Fitting an antibody to a STAS domain-containing protein

How does one binder satisfy a surface that is both greasy and charged? Our site on a STAS domain-containing protein sets hydrophobic helical side chains among acidic residues, a histidine and an arginine. Covering the former releases water, but burying the latter is costly unless they find polar partners.

The target sequence: MVPSLQLDTRVAPGCTTLVISGECDQDDVEVLEQALTVVVEGSSPVLIVDVSRLLFGDSVLLHFLLSAQRAQTAAGGRLEVRGPLAPAVERLLRETGTYEAFTVTGAGDAA

The starting antibody Fv: VH: QVQLQESGPGLVKPSETLSLTCTVSGFSVSVYFWHWVRQAPGKGLEWLGVIFDRIFTAYNTPFTSRLTISVDTSKNQFSLKLSSVTAADTAVYYCAREFFLYFDHWGQGTLVTVSS VL: EIVLTQSPDFQSVTPKEKVTITCRASQSVKTGLHWYQQKPDQSPKLLIKHASTLHSGIPSRFSGSGSGTDFTLTINSLEAEDAATYYCQQTYSLPWTFGQGTKLEIK

Predicted starting complex, target first:
């Protein structure tokens, strides 16, 4: 059985990291809505959304990422999506034409 | 406080382009997803499409060849253009703000009649 | 495209009674279903989000339940002001769709 979405928040001076693992779909909307509210109300200059352990995401993930990025940018900060991206997650971003809207970094990229 | 106001001509001739603007106040138009929904007289709600800044748009299948949704950040507005209209396009048109997969704010709606 | 079918299309109701409206999706939308109320000559108003979560400011007599394909909006003790048309909406998959509506009138 694949575990449902797990979200872990790490706050440090100047940087908040949201670690998202498991699978992200419509069942996880309330957890992500709460996280988005915190992002909108927060003031960290850097927000890292770490999806390196996320196996699946659908339009719920996309809405979260786009909304969080614009809220962060409106507050004068930036958002980084930290990979590596699972194939389903990368396909979501590329097929919707939104991949280039994000700063994507991958800890496991081949040099 | 977010407020939405639709504006545009109430009467459009067949075969012409229906053009509407939604003016957003209380928040930046570039931060949220914005939708157009319409309702023909005596009928139900029909989702037309969505825009997020200059990054993402999607249109309901019957409208993909005729519908354009755009944003103007300098005026804090987003707009709808529907080409080649017929009487079937007569409806009240609503703009709506999406907050995370639901519409939490709606404009008041504006009736557009397609008639000769 | 996911089709939402509401039942009933119309219901004449008495104040203080419990009213149940159903919405059935042609395929699973998980909990990506929301309920709106529309009074005559007004814009729709959000009642229930994510199948069962009451939106802020909505009276507690309204509730929602269900997941997957079968969803229910319940008005536990109907008030005269609840005469309106009710729509379900799915946001699981583009294009987003609405049910055809359920009109409630007071007897």
């Amino acid at each position: 059985m694949v575990p449902s979405l797990q979200l872990d928040t790490r706050v440090a001076p100047g940087c908040t990291t949201l670690v998202i693992s498991g699978e992200c779909d419509q069942d996880d909307v309330e957890v992500l809505e709460q996280a988005l509210t915190v992002v909108v109300e927060g003031s960290s200059p850097v927000l890292i959304v770490d999806v390196s352990r996320l196996l699946f995401g659908d339009s719920v993930l996309l809405h979260f990422l786009l909304s969080a990025q614009r809220a962060q940018t409106a507050a004068g900060g930036r958002l980084e999506v930290r990979g590596p991206l699972a194939p389903a997650v990368e396909r979501l971003l590329r097929e919707t034409g939104t991949y280039e809207a994000f700063t994507v970094t991958g800890a496991g990229d081949a040099a | 406080q977010v407020q939405l106001q639709e504006s545009g001509p109430g009467l459009v001739k067949p075969s012409e382009t229906l053009s509407l603007t939604c003016t957003v106040s209380g928040f930046s138009v570039s931060v949220y997803f914005w939708h157009w929904v319409r309702q023909a007289p005596g009928k139900g709600l029909e989702w037309l499409g969505v825009i997020f800044d200059r990054i993402f748009t999607a249109y309901n299948t019957p409208f993909t060849s005729r519908l354009t949704i755009s944003v103007d950040t300098s005026k804090n507005q987003f707009s709808l253009k529907l080409s080649s209209v017929t009487a079937a396009d007569t409806a009240v048109y609503y703009c709506a703000r999406e907050f995370f997969l639901y519409f939490d704010h709606w404009g008041q709606g504006t009736l557009v009649t397609v008639s000769s | 495209e996911i089709v939402l079918t509401q039942s009933p299309d119309f219901q004449s109701v008495t104040p203080k009674e419990k009213v149940t409206i159903t919405c059935r999706a042609s395929q699973s939308v998980k909990t990506g279903l929301h309920w709106y109320q529309q009074k005559p000559d007004q814009s729709p108003k959000l009642l229930i989000k994510h199948a069962s979560t009451l939106h802020s400011g909505i009276p507690s007599r309204f509730s929602g339940s269900g997941s997957g394909t079968d969803f229910t909006l319940t008005i536990n003790s109907l008030e005269a002001e609840d005469a309106a048309t009710y729509y379900c909406q799915q946001t699981y998959s583009l294009p987003w769709t609405f049910g055809q509506g359920t009109k409630l009138e007071i007897k």

Numbering is sequential along each chain. All structures and binding effects here come from prediction rather than measurement. Each step mutates the current lead, the best design so far.

Q: Is a colleague right that heavy-chain F33V/F99Y weakens predicted binding?

A: Yes, greatly, so the starting design stays. Heavy-chain F33 rests against target H63 and L66, and heavy-chain F99 against target E33 and L36. The variant cannot be placed reliably, and this step cannot apportion the blame.

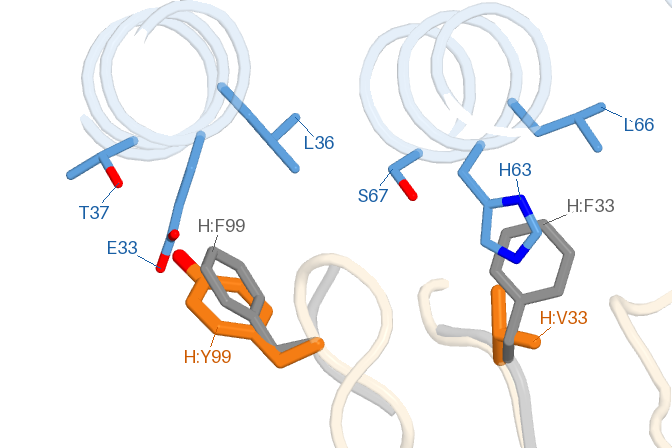
Heavy-chain F33V/F99Y laid onto the earlier pose, with old side chains gray, new ones orange, and target E33, L36, H63 and L66 blue. Throughout, dashed lines are the polar contacts of just the one model drawn; the text counts only contacts that most of the models share.

Q: What consequence does heavy-chain F52L have?

A: Predicted binding strengthens, and this becomes the current lead. Leucine keeps the ring's contacts with target L66 and R70, while heavy-chain I55 now reaches that arginine too. A smaller hydrophobe may let CDR-H2 settle closer.

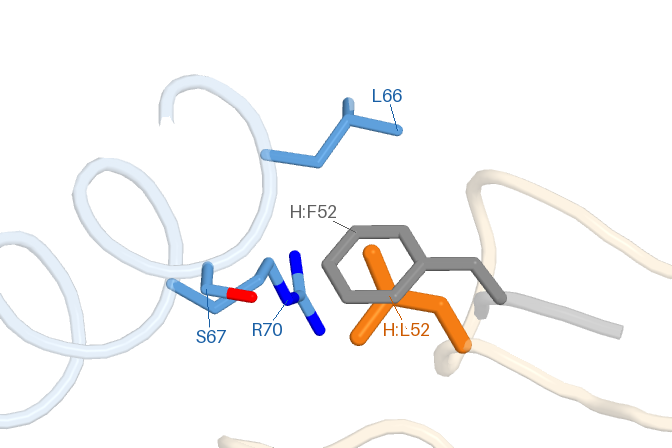
Heavy-chain F52L beside target L66, S67 and R70.

Q: Does heavy-chain F33V alone sacrifice binding strength?

A: Yes, the predicted loss is large, and we discard it. No dependable pose emerges. Valine is probably too short to replace the CDR-H1 ring against target H63 and L66, which could also account for the first step.

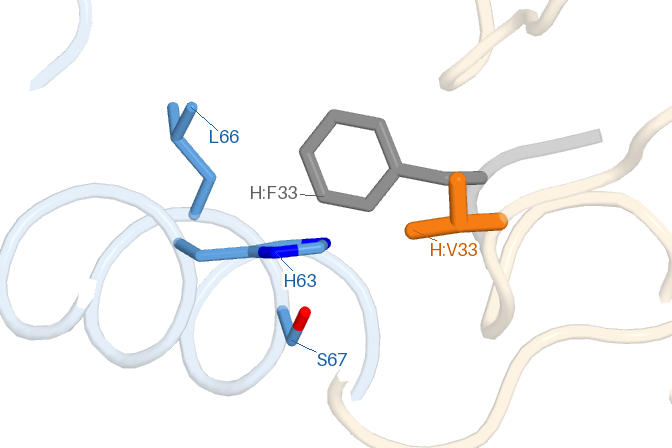
Heavy-chain F33V beside target H63, L66 and S67.

Q: Is it true that heavy-chain L52Y/L101R binds more poorly in the model?

A: Yes, far more poorly, so the current lead stands. The leucines meet target L66, R70 and H63, but their replacements have no trustworthy placement. Added bulk or buried charge could be responsible.

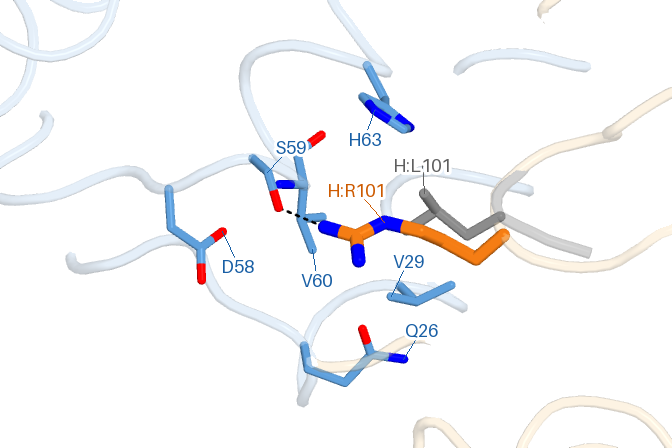
Heavy-chain L101R near target V29, V60 and H63.

Q: What follows from heavy-chain V31I with light-chain T91I?

A: Predicted binding becomes much weaker, and neither is kept. In the current lead, the valine touches target A71 and the threonine grazes target Q26. With the variant's pose uncertain, these modest contacts leave the loss unexplained.

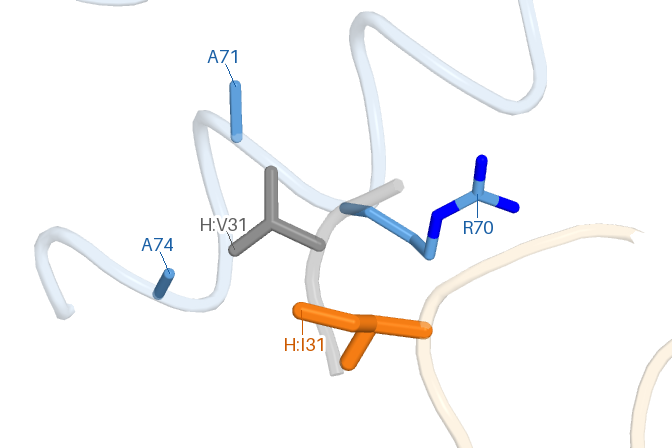
Heavy-chain V31I near target R70, A71 and A74.

Q: Does heavy-chain F33V/L52V/Y102W cost binding strength?

A: Yes, a great deal by prediction, so we drop it. The original residues engage target H63, L66, R70 and E33; the variant finds no convincing pose. Heavy-chain F33V is damaging alone, so we learn little about its companions.

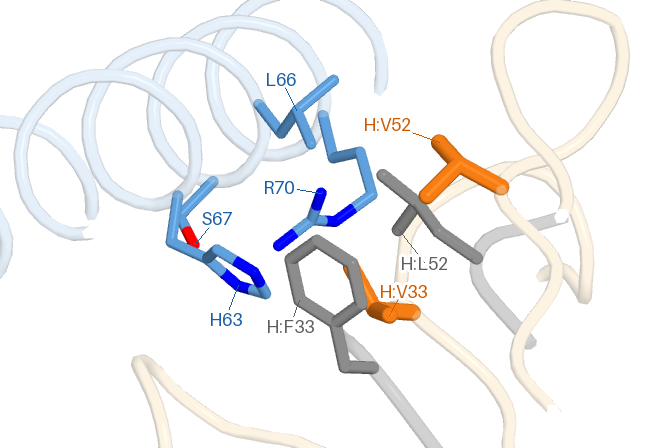
Heavy-chain F33V/L52V beside target H63, L66 and R70.

Q: Would you expect poorer binding from heavy-chain W34M/R54D with light-chain L94Y?

A: No, predicted binding is much stronger, and all three enter the current lead. Light-chain Y94 hydrogen-bonds to target H63, where leucine had no stable contact. Replacing heavy-chain R54 removes a positive charge near target R70, plausibly easing repulsion, although neither new heavy-chain residue holds a steady contact. Heavy-chain D53 and I55 gain packing, and the light-chain Y92 backbone bonds to target S59. The credit belongs to the set.

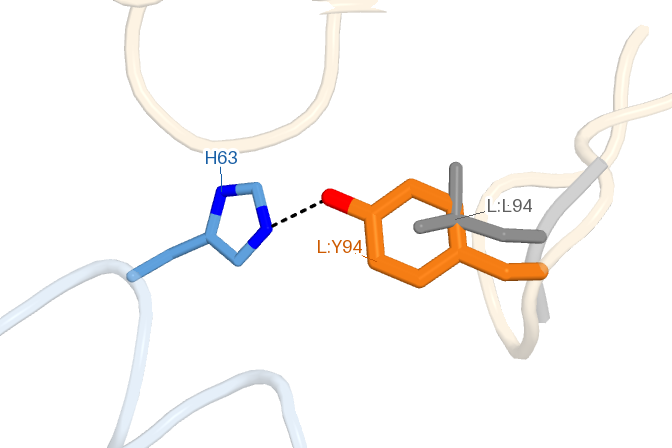
Light-chain L94Y beside target H63.

Q: What does heavy-chain D53S with light-chain T53R do to binding?

A: Predicted binding falls sharply, and both are dropped. The new arginine replaces a hydrogen bond to target E30 with salt bridges to target E30 and E33, while serine forfeits the bridge to target R70. That lost pairing may matter more than the new ones, though neither mutation is tested alone.

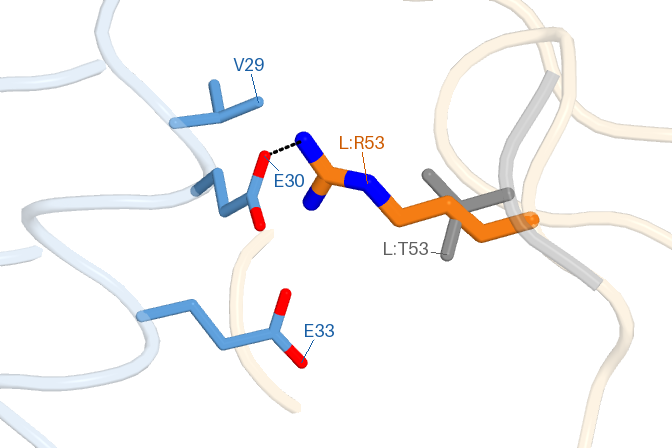
Light-chain T53R near target V29, E30 and E33.

Q: Does heavy-chain F33P with light-chain V29L/Y94H sacrifice strength?

A: Yes, severely in the model, and the current lead remains. Both rings being replaced contact target H63, whereas the valine only brushes target Q26. Proline might also distort CDR-H1, but without a reliable pose that is conjecture.

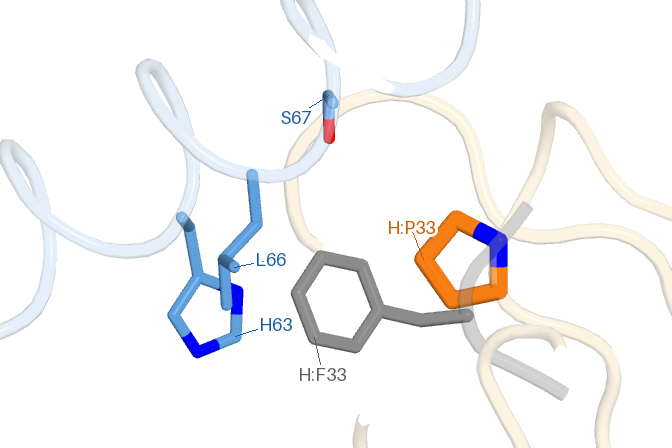
Heavy-chain F33P beside target H63, L66 and S67.

Q: A colleague suspects that heavy-chain F33R/L101F weakens binding. Does the prediction agree?

A: Yes, it is weaker, so neither is kept. Arginine hydrogen-bonds to target H63 and S67 but gives up target L66, and the new phenylalanine adds contact with target V29. Heavy-chain E98 and light-chain T31 lose their hydrogen bonds to the target, suggesting that local gains unsettle the wider fit.

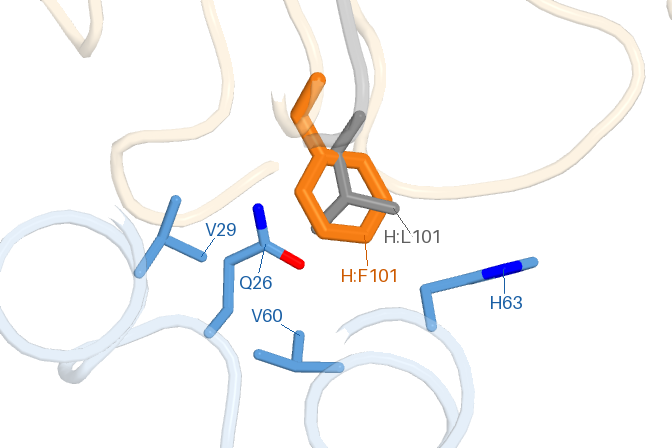
Heavy-chain L101F among target Q26, V29, V60 and H63.

Q: What is the consequence of heavy-chain I55V?

A: Predicted binding is essentially unchanged, and isoleucine stays. The shorter valine keeps target A101 but no longer reaches target R70, so that particular contact seems dispensable.

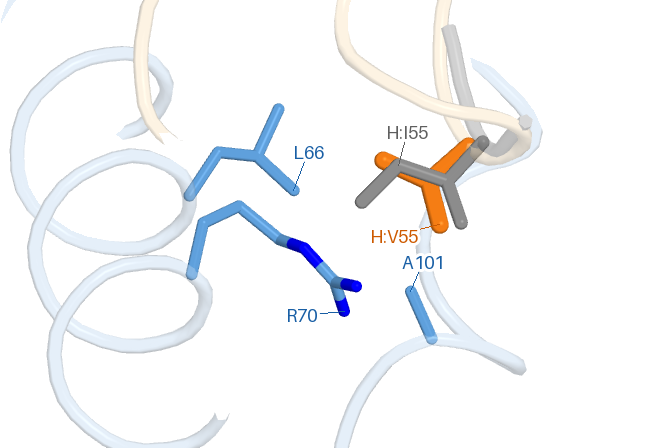
Heavy-chain I55V near target L66, R70 and A101.

Q: Does heavy-chain F100L with light-chain H55F give up binding strength?

A: No, predicted strength improves, and both join the current lead. In CDR-H3, leucine fills the same pocket as the ring, lined by target V29, L32, E33, L36, V60, H63 and F64. Heavy-chain F99 gains target T37, and the light-chain T91 backbone bonds to target Q26 as light-chain K30 leaves it. Light-chain position 55 has no lasting target contact before or after. Leucine may fit more comfortably, but an indirect light-chain effect is also possible.

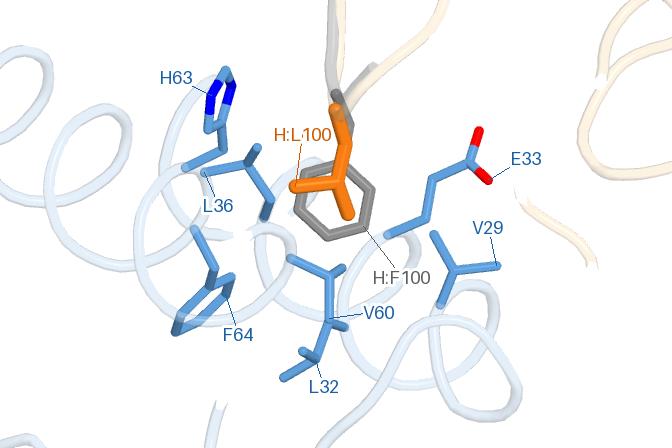
Heavy-chain F100L among target V29, L32, L36, V60, H63 and F64.

Q: Is it true that light-chain Y92H binds more poorly?

A: No, predicted binding is comparable, and we keep the current lead. Tyrosine leans on target Q26 and bonds through its backbone to target S59; histidine only skims both. Light-chain K30 regains target Q26, perhaps compensating.

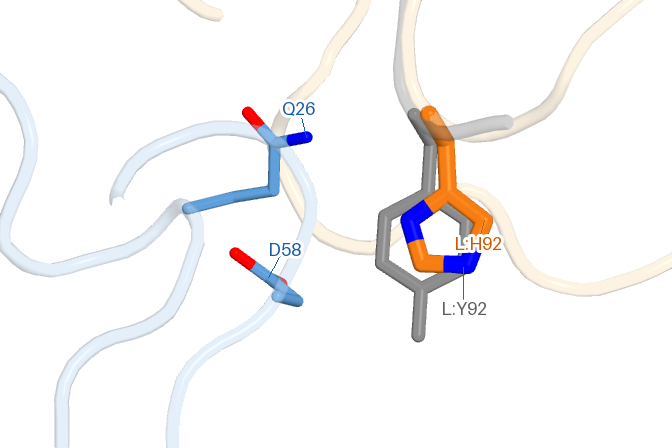
Light-chain Y92H near target Q26 and D58.

Q: How does light-chain T53A/Y92Q affect binding?

A: Hardly at all in the model, and neither is adopted. Alanine loses the hydrogen bond to target E30. Glutamine loses packing against target Q26 but retains the backbone bond to target S59. Light-chain H50 also loses its bond to target E33, so this polar region appears forgiving.

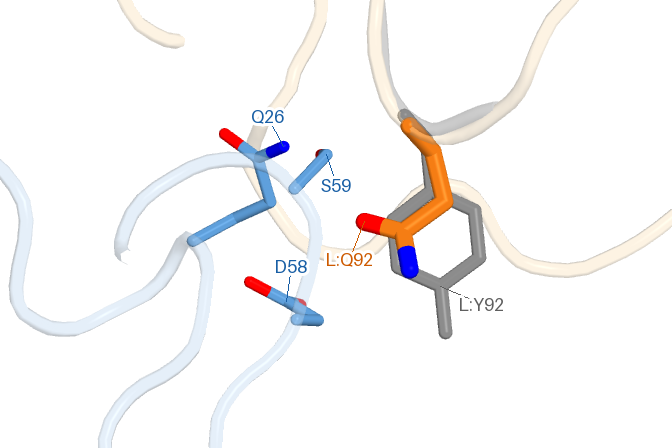
Light-chain Y92Q near target Q26, D58 and S59.

Q: Does light-chain Y94R sacrifice strength?

A: No, predicted strength is about preserved, though tyrosine stays. Arginine loses the hydrogen bond to target H63, only grazing it and target T96. This cautions us against crediting that bond alone for the earlier large gain.

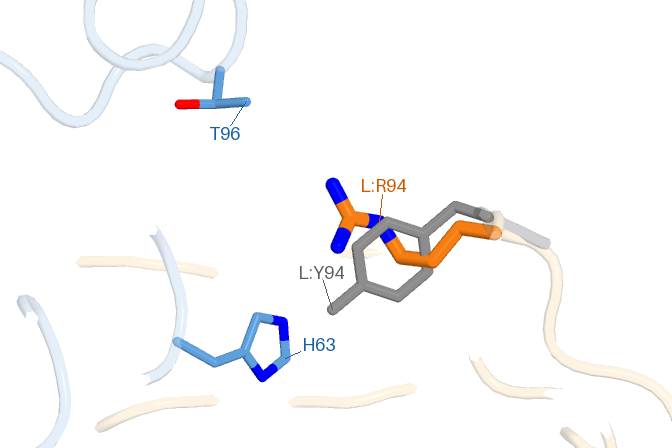
Light-chain Y94R near target H63 and T96.

Q: Would a colleague be right to expect weaker binding from heavy-chain Y32F/L52Q with light-chain K49R?

A: Yes, the predicted loss is large, and we discard them. Heavy-chain position 32 loses a faint contact with target V40, and glutamine keeps target L66 but loses target R70. The framework arginine preserves the salt bridge to target E33, yet light-chain hydrogen bonds to target E30, E33 and S59 disappear. A polar residue on a hydrophobic patch is one plausible cause among several.

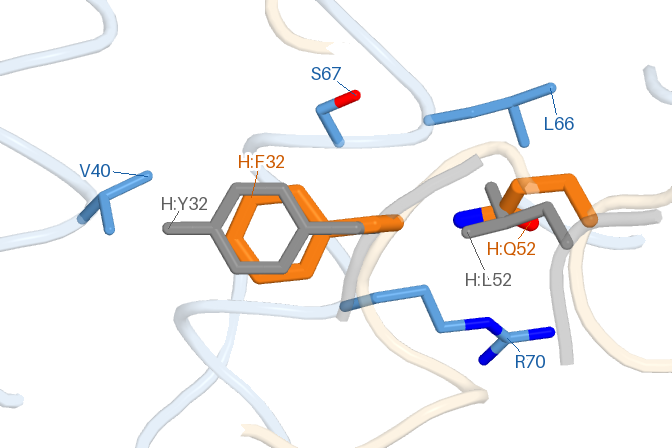
Heavy-chain Y32F/L52Q near target V40, L66 and R70.

Q: What consequence does heavy-chain Y102R have?

A: Predicted binding is about the same, so tyrosine remains. A salt bridge replaces its hydrogen bond and packing with target E33, while contacts shift elsewhere. Either kind of partner seems to suit this glutamate.

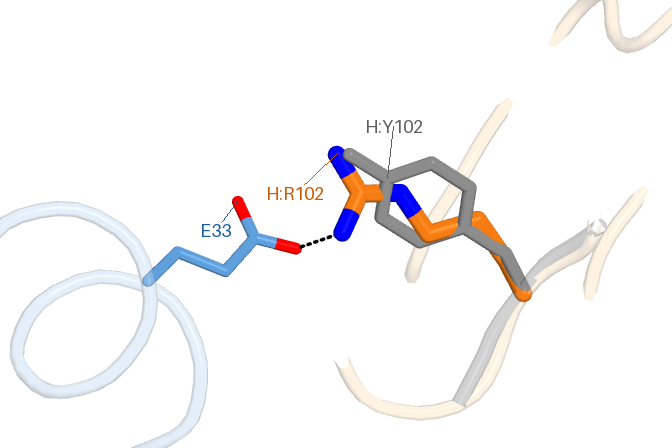
Heavy-chain Y102R beside target E33.

The best design carries heavy-chain W34M/F52L/R54D/F100L and light-chain H55F/L94Y. It is predicted to bind far better than the start, with a confidently modelled interface.

Its sequence: VH: QVQLQESGPGLVKPSETLSLTCTVSGFSVSVYFMHWVRQAPGKGLEWLGVILDDIFTAYNTPFTSRLTISVDTSKNQFSLKLSSVTAADTAVYYCAREFLLYFDHWGQGTLVTVSS VL: EIVLTQSPDFQSVTPKEKVTITCRASQSVKTGLHWYQQKPDQSPKLLIKHASTLFSGIPSRFSGSGSGTDFTLTINSLEAEDAATYYCQQTYSYPWTFGQGTKLEIK

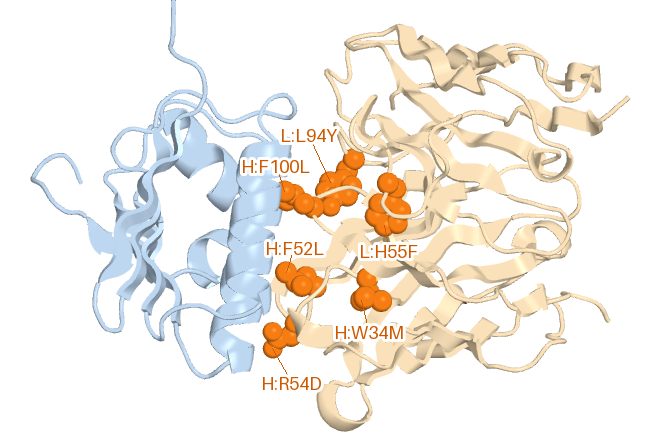
The final complex, with the target pale blue, the binder pale orange and the side chains changed from the start as orange spheres.

So what does this target want? The predictions favor a hydrophobic center with carefully sized side chains. The clearest case is phenylalanine at heavy-chain 33, against target H63 and L66. Leucine is favored at heavy-chain 52, and the best design also has leucines at heavy-chain 100 and 101, against target V60 and H63. Near target R70, the combined mutations point to keeping heavy-chain D53 and avoiding positive charge at heavy-chain 54.

Polar partners surround the target's acidic stretch, and there is predicted latitude at heavy-chain 55 and 102 and light-chain 92 and 94. The predictions discourage shrinking heavy-chain 33 and, less certainly, putting polar or bulky residues at heavy-chain 52 or 101, or buying new salt bridges at the expense of the one to target R70.